# A nanobody against a Streptomyces DUF4279 protein

The target was a DUF4279 domain-containing protein from Streptomyces, and the sequence used may represent just one domain of it.

Target sequence: MNQQARPGESWTLTDVTLLIQKPDLDPEDVTRRLDIQPSAVRNPGVDRWGPPGETSGQWRLQCDERTTRTFSEQLHFILAAAEGRTSVLQSLNAEGCEISIVIGGYAANDSQLSLTAAELIRLARLDIPLTLTPSLSER

Starting nanobody sequence: EVQLVESGGGLVQAGGSLRLSCAASGSSFRLSILGWYRQAPGKQRVVVASINPLGSTTYSNSVKGRFTISRDNAKNTVYLQMNSLKPEDTAVYYCWLHDFIGFSYWGQGTQVTVSS

The predicted pose of the binder on its target:
């Protein structure tokens, strides 16, 4: 009986987010056009601690279920949502929205984030930037 | 939209205690760094305490040993237990949430007044 070592440890507390932002974004318009309830929005406006008029509007979609989904499940949820709305996403991009898929999590030393070839093909077909925002664990 | 609502402020005698609460609405609470800042009259807003998603905490030197930050992810709530209060702790206390993507959100603030 041969037991294979698994790949190195994955990042913890992962999140995969579809992020749409624009200085004058109307998040309600994005919701209507995508026909998806967002997980969070930020209306354009003034940051009380920053320069006037600097806060972009934001629309974000994440998995509904708190922390019980794996990275792979979270990624597939976001990919499926985006794949169903490619022409709307293209229109939003042409109107000046910055659209990205953001992957975050806590990356311990020697930890890994792995994407399959199939997942990479799906991402490539969407033509949406992938942004990685790891946080280091405390040692 | 993420919203942060602070409560628990008020007037207290020096040496007393208060517990601040901040309820967050929206997603991302569990994956966010949470904190408390304060702003005394005529001064700049400064950090008081923070707690990351893994439970690691930091405190300003002026409150270390007297204040304790904690989080309850099931209730989307962050707390600040303030003991041994001093008149110098008088300020508006603001709840802060910094999500893993890098966006910050602020509450409206709650007044804490410590009389001598």
């Amino acid at each position: 009986m041969n037991q294979q070592a698994r790949p190195g440890e994955s990042w913890t507390l992962t999140d995969v987010t579809l992020l749409i932002q624009k200085p004058d974004l109307d998040p309600e318009d994005v919701t209507r056009r995508l026909d998806i309830q967002p997980s969070a929005v930020r209306n354009p406006g003034v940051d009380r601690w920053g320069p006037p008029g600097e806060t972009s509007g934001q629309w974000r979609l994440q998995c509904d279920e708190r922390t019980t989904r794996t990275f792979s499940e979270q990624l597939h949820f976001i990919l499926a949502a985006a794949e169903g709305r490619t022409s709307v996403l293209q229109s939003l991009n042409a109107e000046g929205c910055e659209i990205s898929i953001v992957i975050g999590g806590y990356a311990a030393n020697d930890s890994q984030l792995s994407l399959t070839a199939a997942e990479l093909i799906r991402l490539a077909r969407l033509d949406i930037p992938l942004t990685l925002t790891p946080s280091l664990s405390e040692r | 939209e993420v919203q942060l609502v602070e409560s628990g402020g008020g007037l207290v005698q020096a040496g007393g205690s208060l517990r601040l609460s901040c309820a967050a609405s929206g997603s991302s609470f569990r994956l966010s760094i949470l904190g408390w800042y304060r702003q005394a009259p005529g001064k700049q807003r400064v950090v008081v305490a923070s707690i990351n998603p893994l439970g690691s905490t930091t405190y300003s030197n002026s409150v270390k040993g007297r204040f304790t930050i904690s989080r309850d992810n099931a209730k989307n709530t962050v707390y600040l237990q303030m003991n041994s209060l001093k008149p110098e702790d008088t300020a508006v206390y603001y709840c802060w949430l910094h999500d893993f993507i890098g966006f910050s959100y602020w509450g409206q603030g709650t007044q804490v007044t410590v009389s001598s």

The site lay across several β-strands and their adjoining loops. The strands presented the target's Asp15, Thr17, Gln58, Arg60, Gln62 and Gly104, while the loops supplied Leu13, Trp49 and Tyr106. The nanobody met this surface with its three binding loops, CDR1 to CDR3, and part of its framework.

All structures and binding outcomes here were computed by a predictive model rather than measured. Residues are numbered sequentially along each chain, not by an antibody scheme. Each step edited the template, meaning the best design so far, and edited positions always belong to the binder.

## CDR1 and the neighbouring loops

The first step, L31I, changed a CDR1 leucine that rested against the target's Leu13 and Asp15. Predicted binding was essentially unchanged, and the template stayed as it was. Isoleucine touched the same residues, suggesting that either shape of this aliphatic side chain suited the spot.

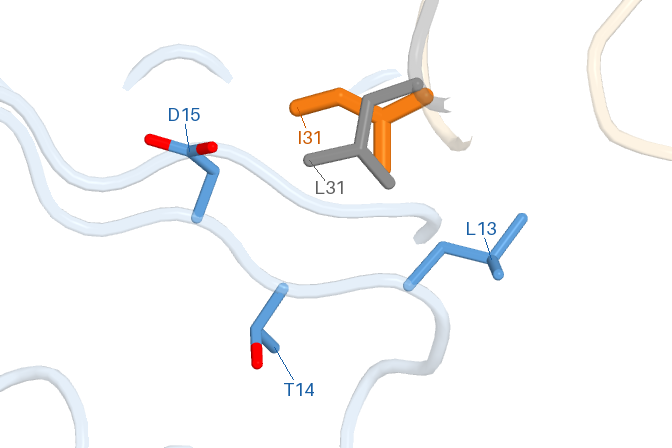
The L31I edit beside the target's Leu13, Thr14 and Asp15, with the old side chain in gray, the new one in orange and target residues in blue. Here and below, any dashes link polar atoms that lie close in one sampled model; some don't hold up in repeat predictions, and the text doesn't count them.

L31V+L54E+F100W+S104D involved all three loops. Leu31 had touched the target's Leu13 and Asp15, Leu54 its Leu13 and Tyr106, and Phe100 its Asp15 and Gly104, while the backbone of Ser104 hydrogen-bonded to its Arg42. The modelled interface deteriorated sharply, and the nanobody could not be placed reliably. A charge at a nonpolar contact or an oversized ring may have contributed, but no edit could be singled out.

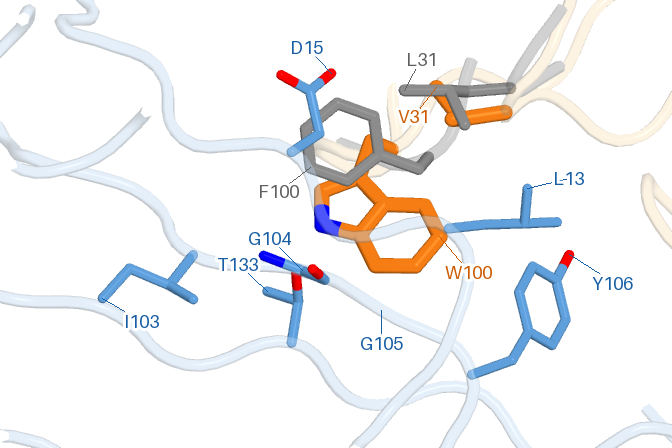
F100W and L31V, with the target's Leu13, Asp15, Gly104 and Tyr106.

In S27D+S28Y+L54I+D99S, both serines had been hydrogen-bonded to the target's Gln62, and Ser27 also to the backbone of its Ser39. Leu54 had lain against the target's Leu13 and Tyr106, and Asp99 had formed a salt bridge with its Arg60. This variant was a far poorer predicted binder, with no dependable binding geometry. Removing the charge pair while altering nearby hydrogen-bonding groups was one plausible cause.

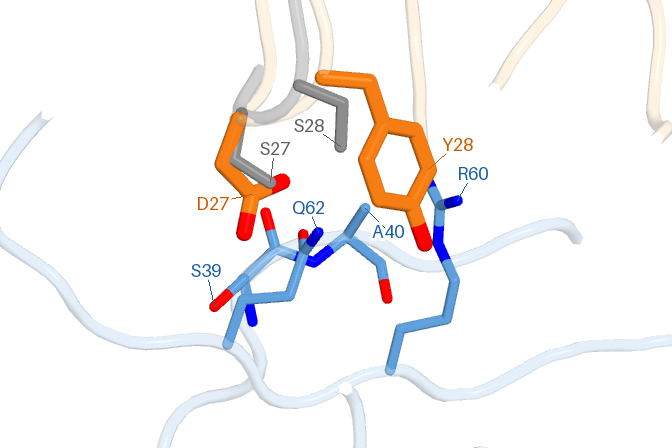
S28Y and S27D laid onto the template's pose, near the target's Ser39, Arg60 and Gln62.

## CDR3 and the strand surface

S104T added a methyl group to a residue whose backbone hydrogen-bonded to the target's Arg42. The edit was predicted to weaken binding, and the nanobody's position became uncertain. The contacts did not explain this, since threonine offers the same backbone groups, although its branching may have disturbed the loop's shape.

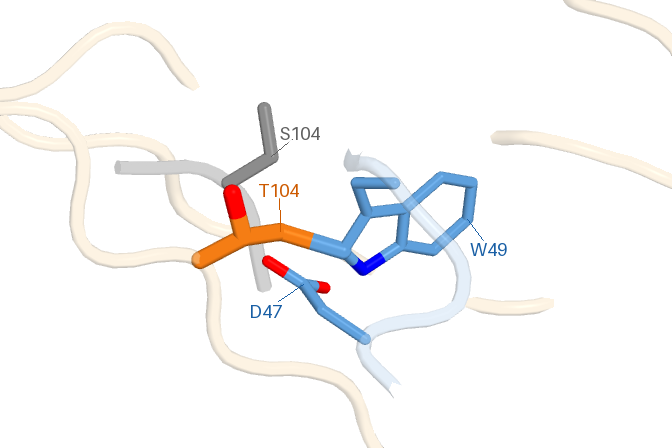
S104T, shown with the target's Asp47 and Trp49.

Next, I101Q replaced an isoleucine that sat against the target's Thr17. The modelled interface deteriorated severely, leaving no trustworthy arrangement to inspect. Because this edit stood alone, it suggested that the position needed a compact nonpolar side chain. Glutamine is more flexible, and its amide is costly to bury without hydrogen-bond partners.

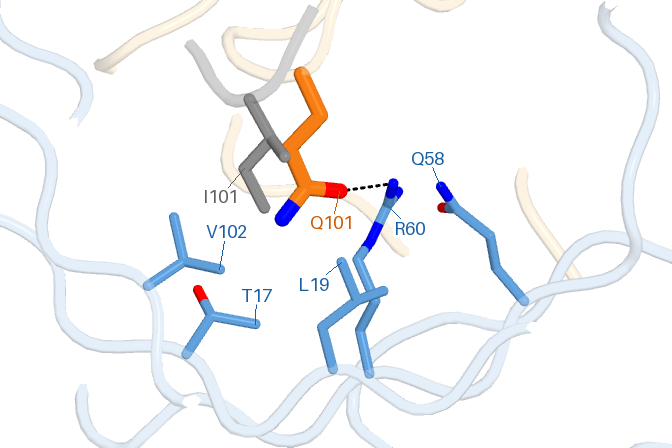
I101Q among the target's Thr17, Leu19, Arg60 and Val102.

S28G+F100V+I101P+F103L followed. Ser28 had hydrogen-bonded to the target's Gln62, while Phe100 covered its Asp15 and Gly104, Ile101 its Thr17, and Phe103 its Gln58. Predicted binding was much weaker, and no convincing complex emerged. Although CDR3 remained hydrophobic, it lost its phenylalanine rings and acquired a proline, so a change of shape may have been responsible. The individual effects could not be separated.

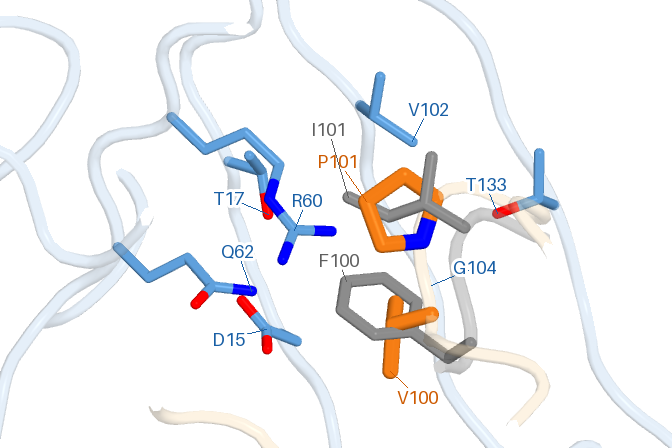
F100V and I101P, with the target's Asp15, Thr17, Val102 and Gly104.

R30I+P53T+S56N+D99P altered Arg30 and Ser56, neither in lasting contact with the target, along with Pro53, which leaned on the target's Tyr106, and Asp99, the partner of its Arg60. The result was a far poorer predicted binder whose placement was unresolved. The salt-bridging carboxylate had again been removed, but exchanging prolines in and out could also have reshaped the loops.

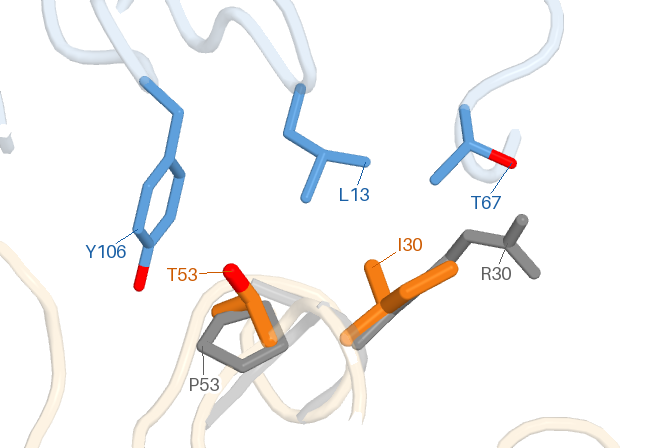
R30I and P53T laid onto the template's pose, near the target's Leu13, Thr67 and Tyr106.

F100Y added a hydroxyl to the ring lying over the target's Asp15 and Gly104. The modelled interface improved, and this variant became the template. Tyr100 kept those contacts, hydrogen-bonded to the target's Thr17, and used its own backbone to bond to the target's Thr133. Tyrosine probably suited this patch because its ring could lie over a glycine while its hydroxyl reached polar neighbours.

The framework contacts shifted as well. The binder's Trp106 gained the target's Gly50 and Pro51, and Gln108 met the target's Trp49. The binder's Arg45 and Tyr94 left that tryptophan, and Gly107 lost a backbone bond to the target's Arg48.

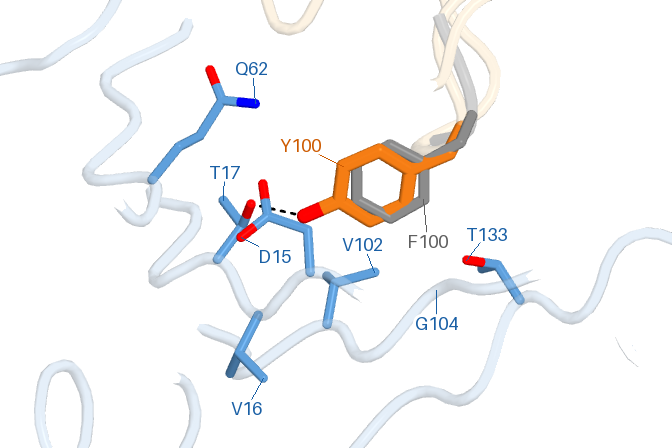
F100Y, with the target's Asp15, Thr17, Gly104 and Thr133.

## Around the target's Asp15, Arg60 and Tyr106

S28K+L31I+S56T+Y105F was built on the Tyr100 template. Ser28 had hydrogen-bonded to the target's Gln62, Leu31 had touched its Leu13 and Asp15, and Ser56 had no persistent partner. Tyr105 had rested on the target's Arg42 and hydrogen-bonded to its Arg60. The combination was predicted to strengthen binding, and all four edits were carried forward.

Lys28 formed a salt bridge with the target's Asp15, hydrogen-bonded to its Cys63 backbone, and lay along its Gln62 and Glu65. Ile31 kept the leucine's contacts, Thr56 remained unengaged, and Phe105 settled against the target's Arg60. Elsewhere, the binder's Tyr100 gained a bond to the target's Thr17 backbone and Ile101 reached the target's Val102, while Leu54 left the target's Leu13. A positive charge beside acidic residues offered a likely explanation, but the lysine was never tested alone.

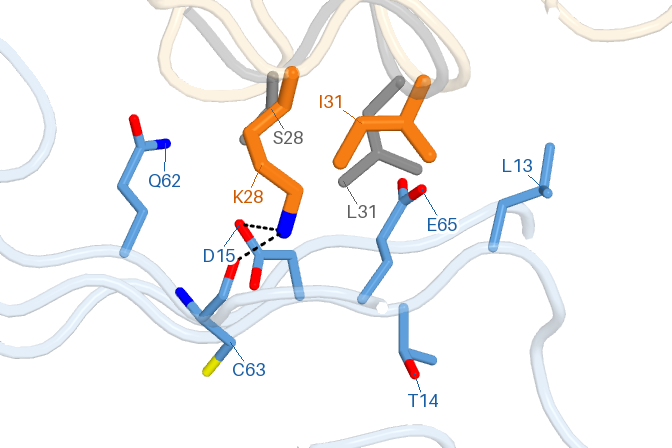
S28K and L31I, with the target's Leu13, Asp15, Gln62, Cys63 and Glu65.

N52F enlarged a CDR2 residue that only grazed the target's Tyr106. Predicted binding stayed about level, so the edit was not kept. Phe52 reached the target's Glu138 and the binder's Leu54 regained the target's Leu13, while Lys28 slipped off the target's Glu65. A ring against an acidic side chain at the rim apparently offered little net benefit.

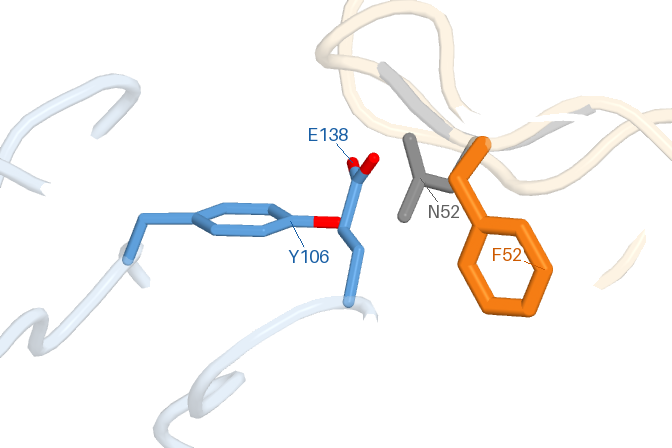
N52F beside the target's Tyr106 and Glu138.

D99H changed only the aspartate paired with the target's Arg60. The modelled interface deteriorated markedly. His99 merely brushed the target's Gln62, and the binder's Tyr100 lost its hydrogen bonds to the target's Asp15 and Thr17 backbone. New contacts elsewhere did not compensate. Histidine is mostly neutral and cannot replace a carboxylate opposite arginine, so the salt bridge probably both attracted the target and positioned CDR3. This reading also fitted the earlier variants with serine or proline here.

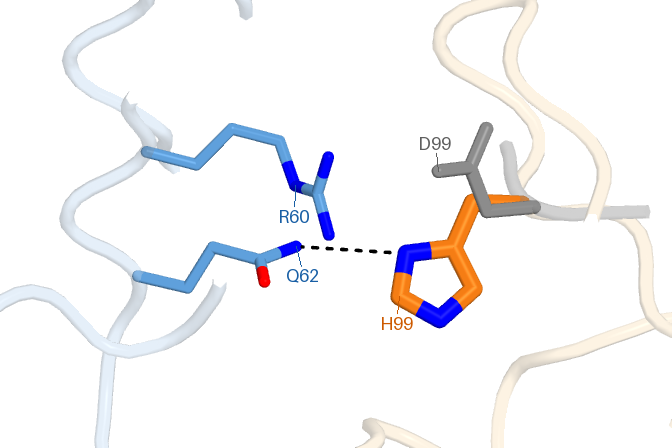
D99H beside the target's Arg60 and Gln62.

## The ring over the target's Gly104

K28T+P53S+Y100P+F105Y replaced the lysine paired with the target's Asp15, the proline against its Tyr106, and the phenylalanine against its Arg60. It also replaced Tyr100, which covered the target's Gly104 and hydrogen-bonded to its Asp15, Thr17 and Thr133. Binding was predicted to weaken greatly, and the model settled on no reliable orientation. Proline lacks both the aromatic ring and a backbone hydrogen-bond donor, but losing the lysine's charge may also have mattered.

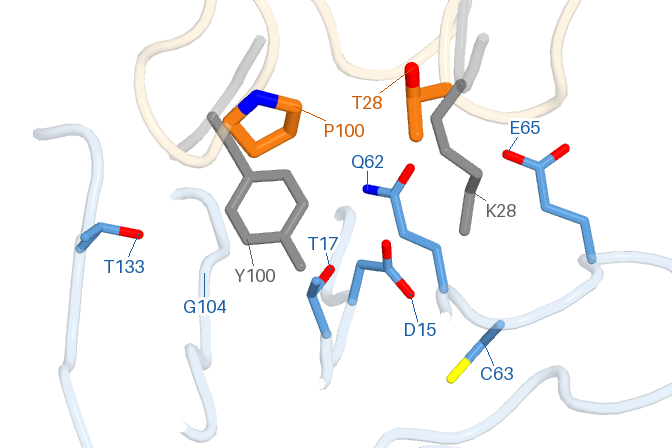
Y100P and K28T laid onto the template's pose, with the target's Asp15, Thr17, Gln62 and Gly104.

In I33W+L54R+Y100F+F105L, Ile33 had skimmed the target's Tyr106 and Leu54 had pressed against it. Tyr100 had bonded to the target's Asp15, Thr17 and Thr133, and Phe105 had touched its Arg60. This was a much poorer predicted binder. Trp33 reached the target's Arg139 and Arg54 stayed on its Tyr106, but Phe100 retained only the target's Gly104, and Leu105 made no sustained contact. The binder's Ser104 also lost its bond to the target's Arg42. The missing tyrosine hydroxyl probably contributed, though its share was uncertain.

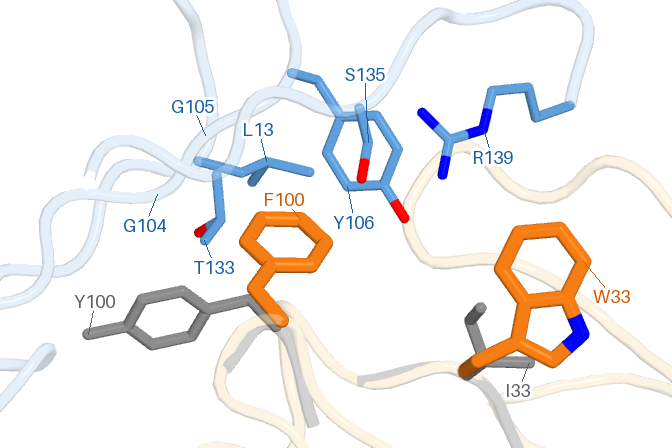
Y100F and I33W, with the target's Gly104, Tyr106, Thr133 and Arg139.

I31N+L54G+Y100G+F105Y altered the residues facing the target's Leu13 and Asp15, its Tyr106, its Thr17 and Gly104, and its Arg60, respectively. The modelled interface deteriorated greatly, and the binding mode could no longer be defined. The glycines and the polar asparagine removed much nonpolar surface, which was a plausible collective cause.

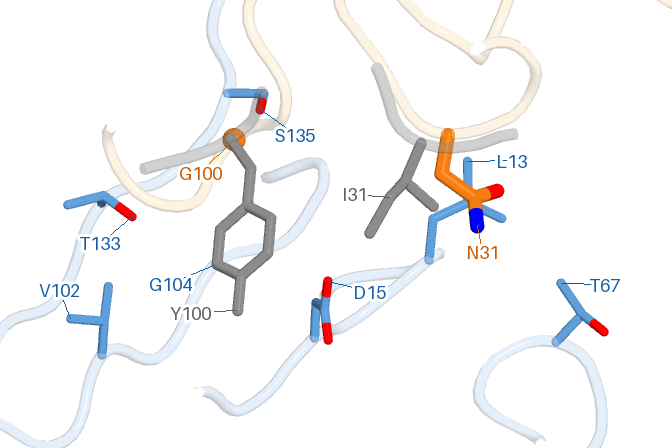
Y100G and I31N, with the target's Leu13, Asp15, Gly104 and Thr133.

Y100G on its own removed the side chain that covered the target's Gly104 and bonded to its Asp15 and Thr17. It was predicted to weaken binding, though less drastically than the preceding combination. Gly100 kept only a faint contact with the target's Thr133, while the binder's Pro53, Ile101 and Phe103 picked up the target's Leu13, Arg60 and Leu19, respectively. The tyrosine therefore seemed to contribute substantially, although the nanobody could still be placed without it.

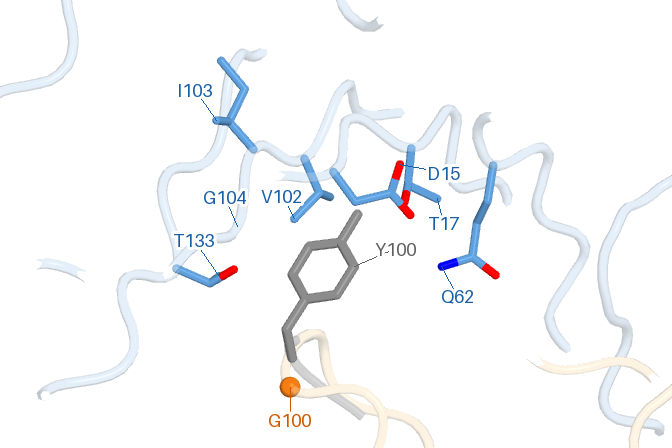
Y100G, with the target's Asp15, Thr17, Gly104 and Thr133.

## The flanks of the target's Arg60

G26W put a large ring on a CDR1 residue that had scarcely reached the target's Ser39 and Ala40. The modelled interface was neither clearly better nor poorer, and the template was retained. Trp26 lay against the target's Ala40 and Gln62, with small shifts in the contacts of the binder's Lys28 and Ile101. This edge evidently had room for bulk without rewarding it.

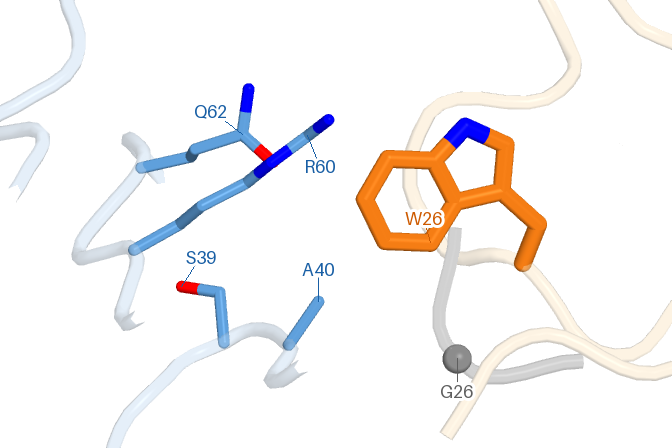
G26W near the target's Ser39, Ala40, Arg60 and Gln62.

F103S replaced the CDR3 ring resting on the target's Gln58. The variant was a better predicted binder and became the template. Ser103 hydrogen-bonded to the target's Gln58 and Arg60, while the binder's Tyr100 gained contact with the target's Val102, and Ile101 with the target's Arg60. The binder's Lys28 left the target's Glu65, and Ser104 lost its bond to the target's Arg42. A small hydroxyl probably matched these polar partners better than a hydrophobic ring and may have let the loop sit closer.

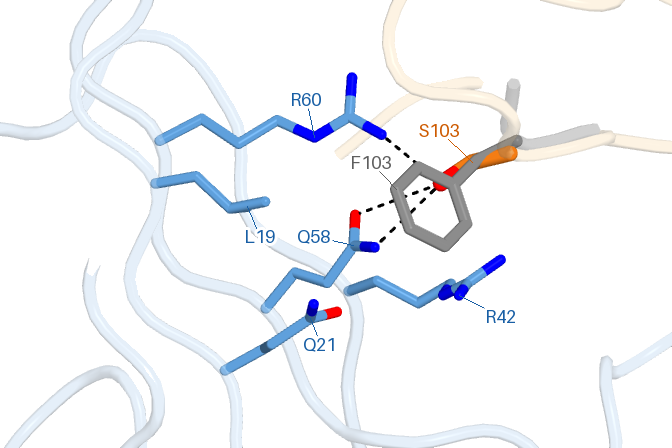
F103S, with the target's Leu19, Arg42, Gln58 and Arg60.

## The assembled interface

The best design overall carried S28K+L31I+S56T+F100Y+F103S+Y105F. It was a far better predicted binder than the starting nanobody, although confidence in its modelled interface was only moderate.

Final nanobody sequence: EVQLVESGGGLVQAGGSLRLSCAASGSKFRISILGWYRQAPGKQRVVVASINPLGTTTYSNSVKGRFTISRDNAKNTVYLQMNSLKPEDTAVYYCWLHDYIGSSFWGQGTQVTVSS

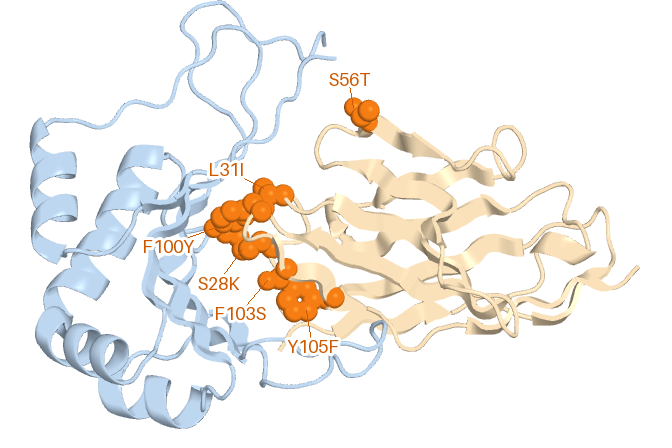
The whole final complex, with the target in pale blue, the binder in pale orange and side chains that differ from the start as orange spheres.

The predictions favored an interface centred on CDR3, with single edits supporting four choices. These were an aspartate at binder position 99 opposite the target's Arg60, a tyrosine at 100 spanning its Asp15, Thr17 and Gly104, a nonpolar isoleucine at 101 against its Thr17 and Val102, and a serine at 103 bonding to its Gln58 and Arg60.

Lysine at binder position 28, facing the target's Asp15, and phenylalanine at 105 were favored only as part of a combination. Leucine and isoleucine served about equally at 31. In the final model, the binder's Arg30 also paired with the target's Glu65, Pro53 and Leu54 covered the target's Tyr106, and the framework lay against the target's Trp49 loop, though none of these contacts was tested by a single edit.

The predictions disfavored losing the charge at binder position 99, stripping the ring from 100, making 101 polar, or placing threonine at 104. Extra aromatic bulk at 26 or 52 brought no clear gain. On this largely polar surface, they favored matched charges and hydrogen bonds around a small, closely fitted nonpolar patch.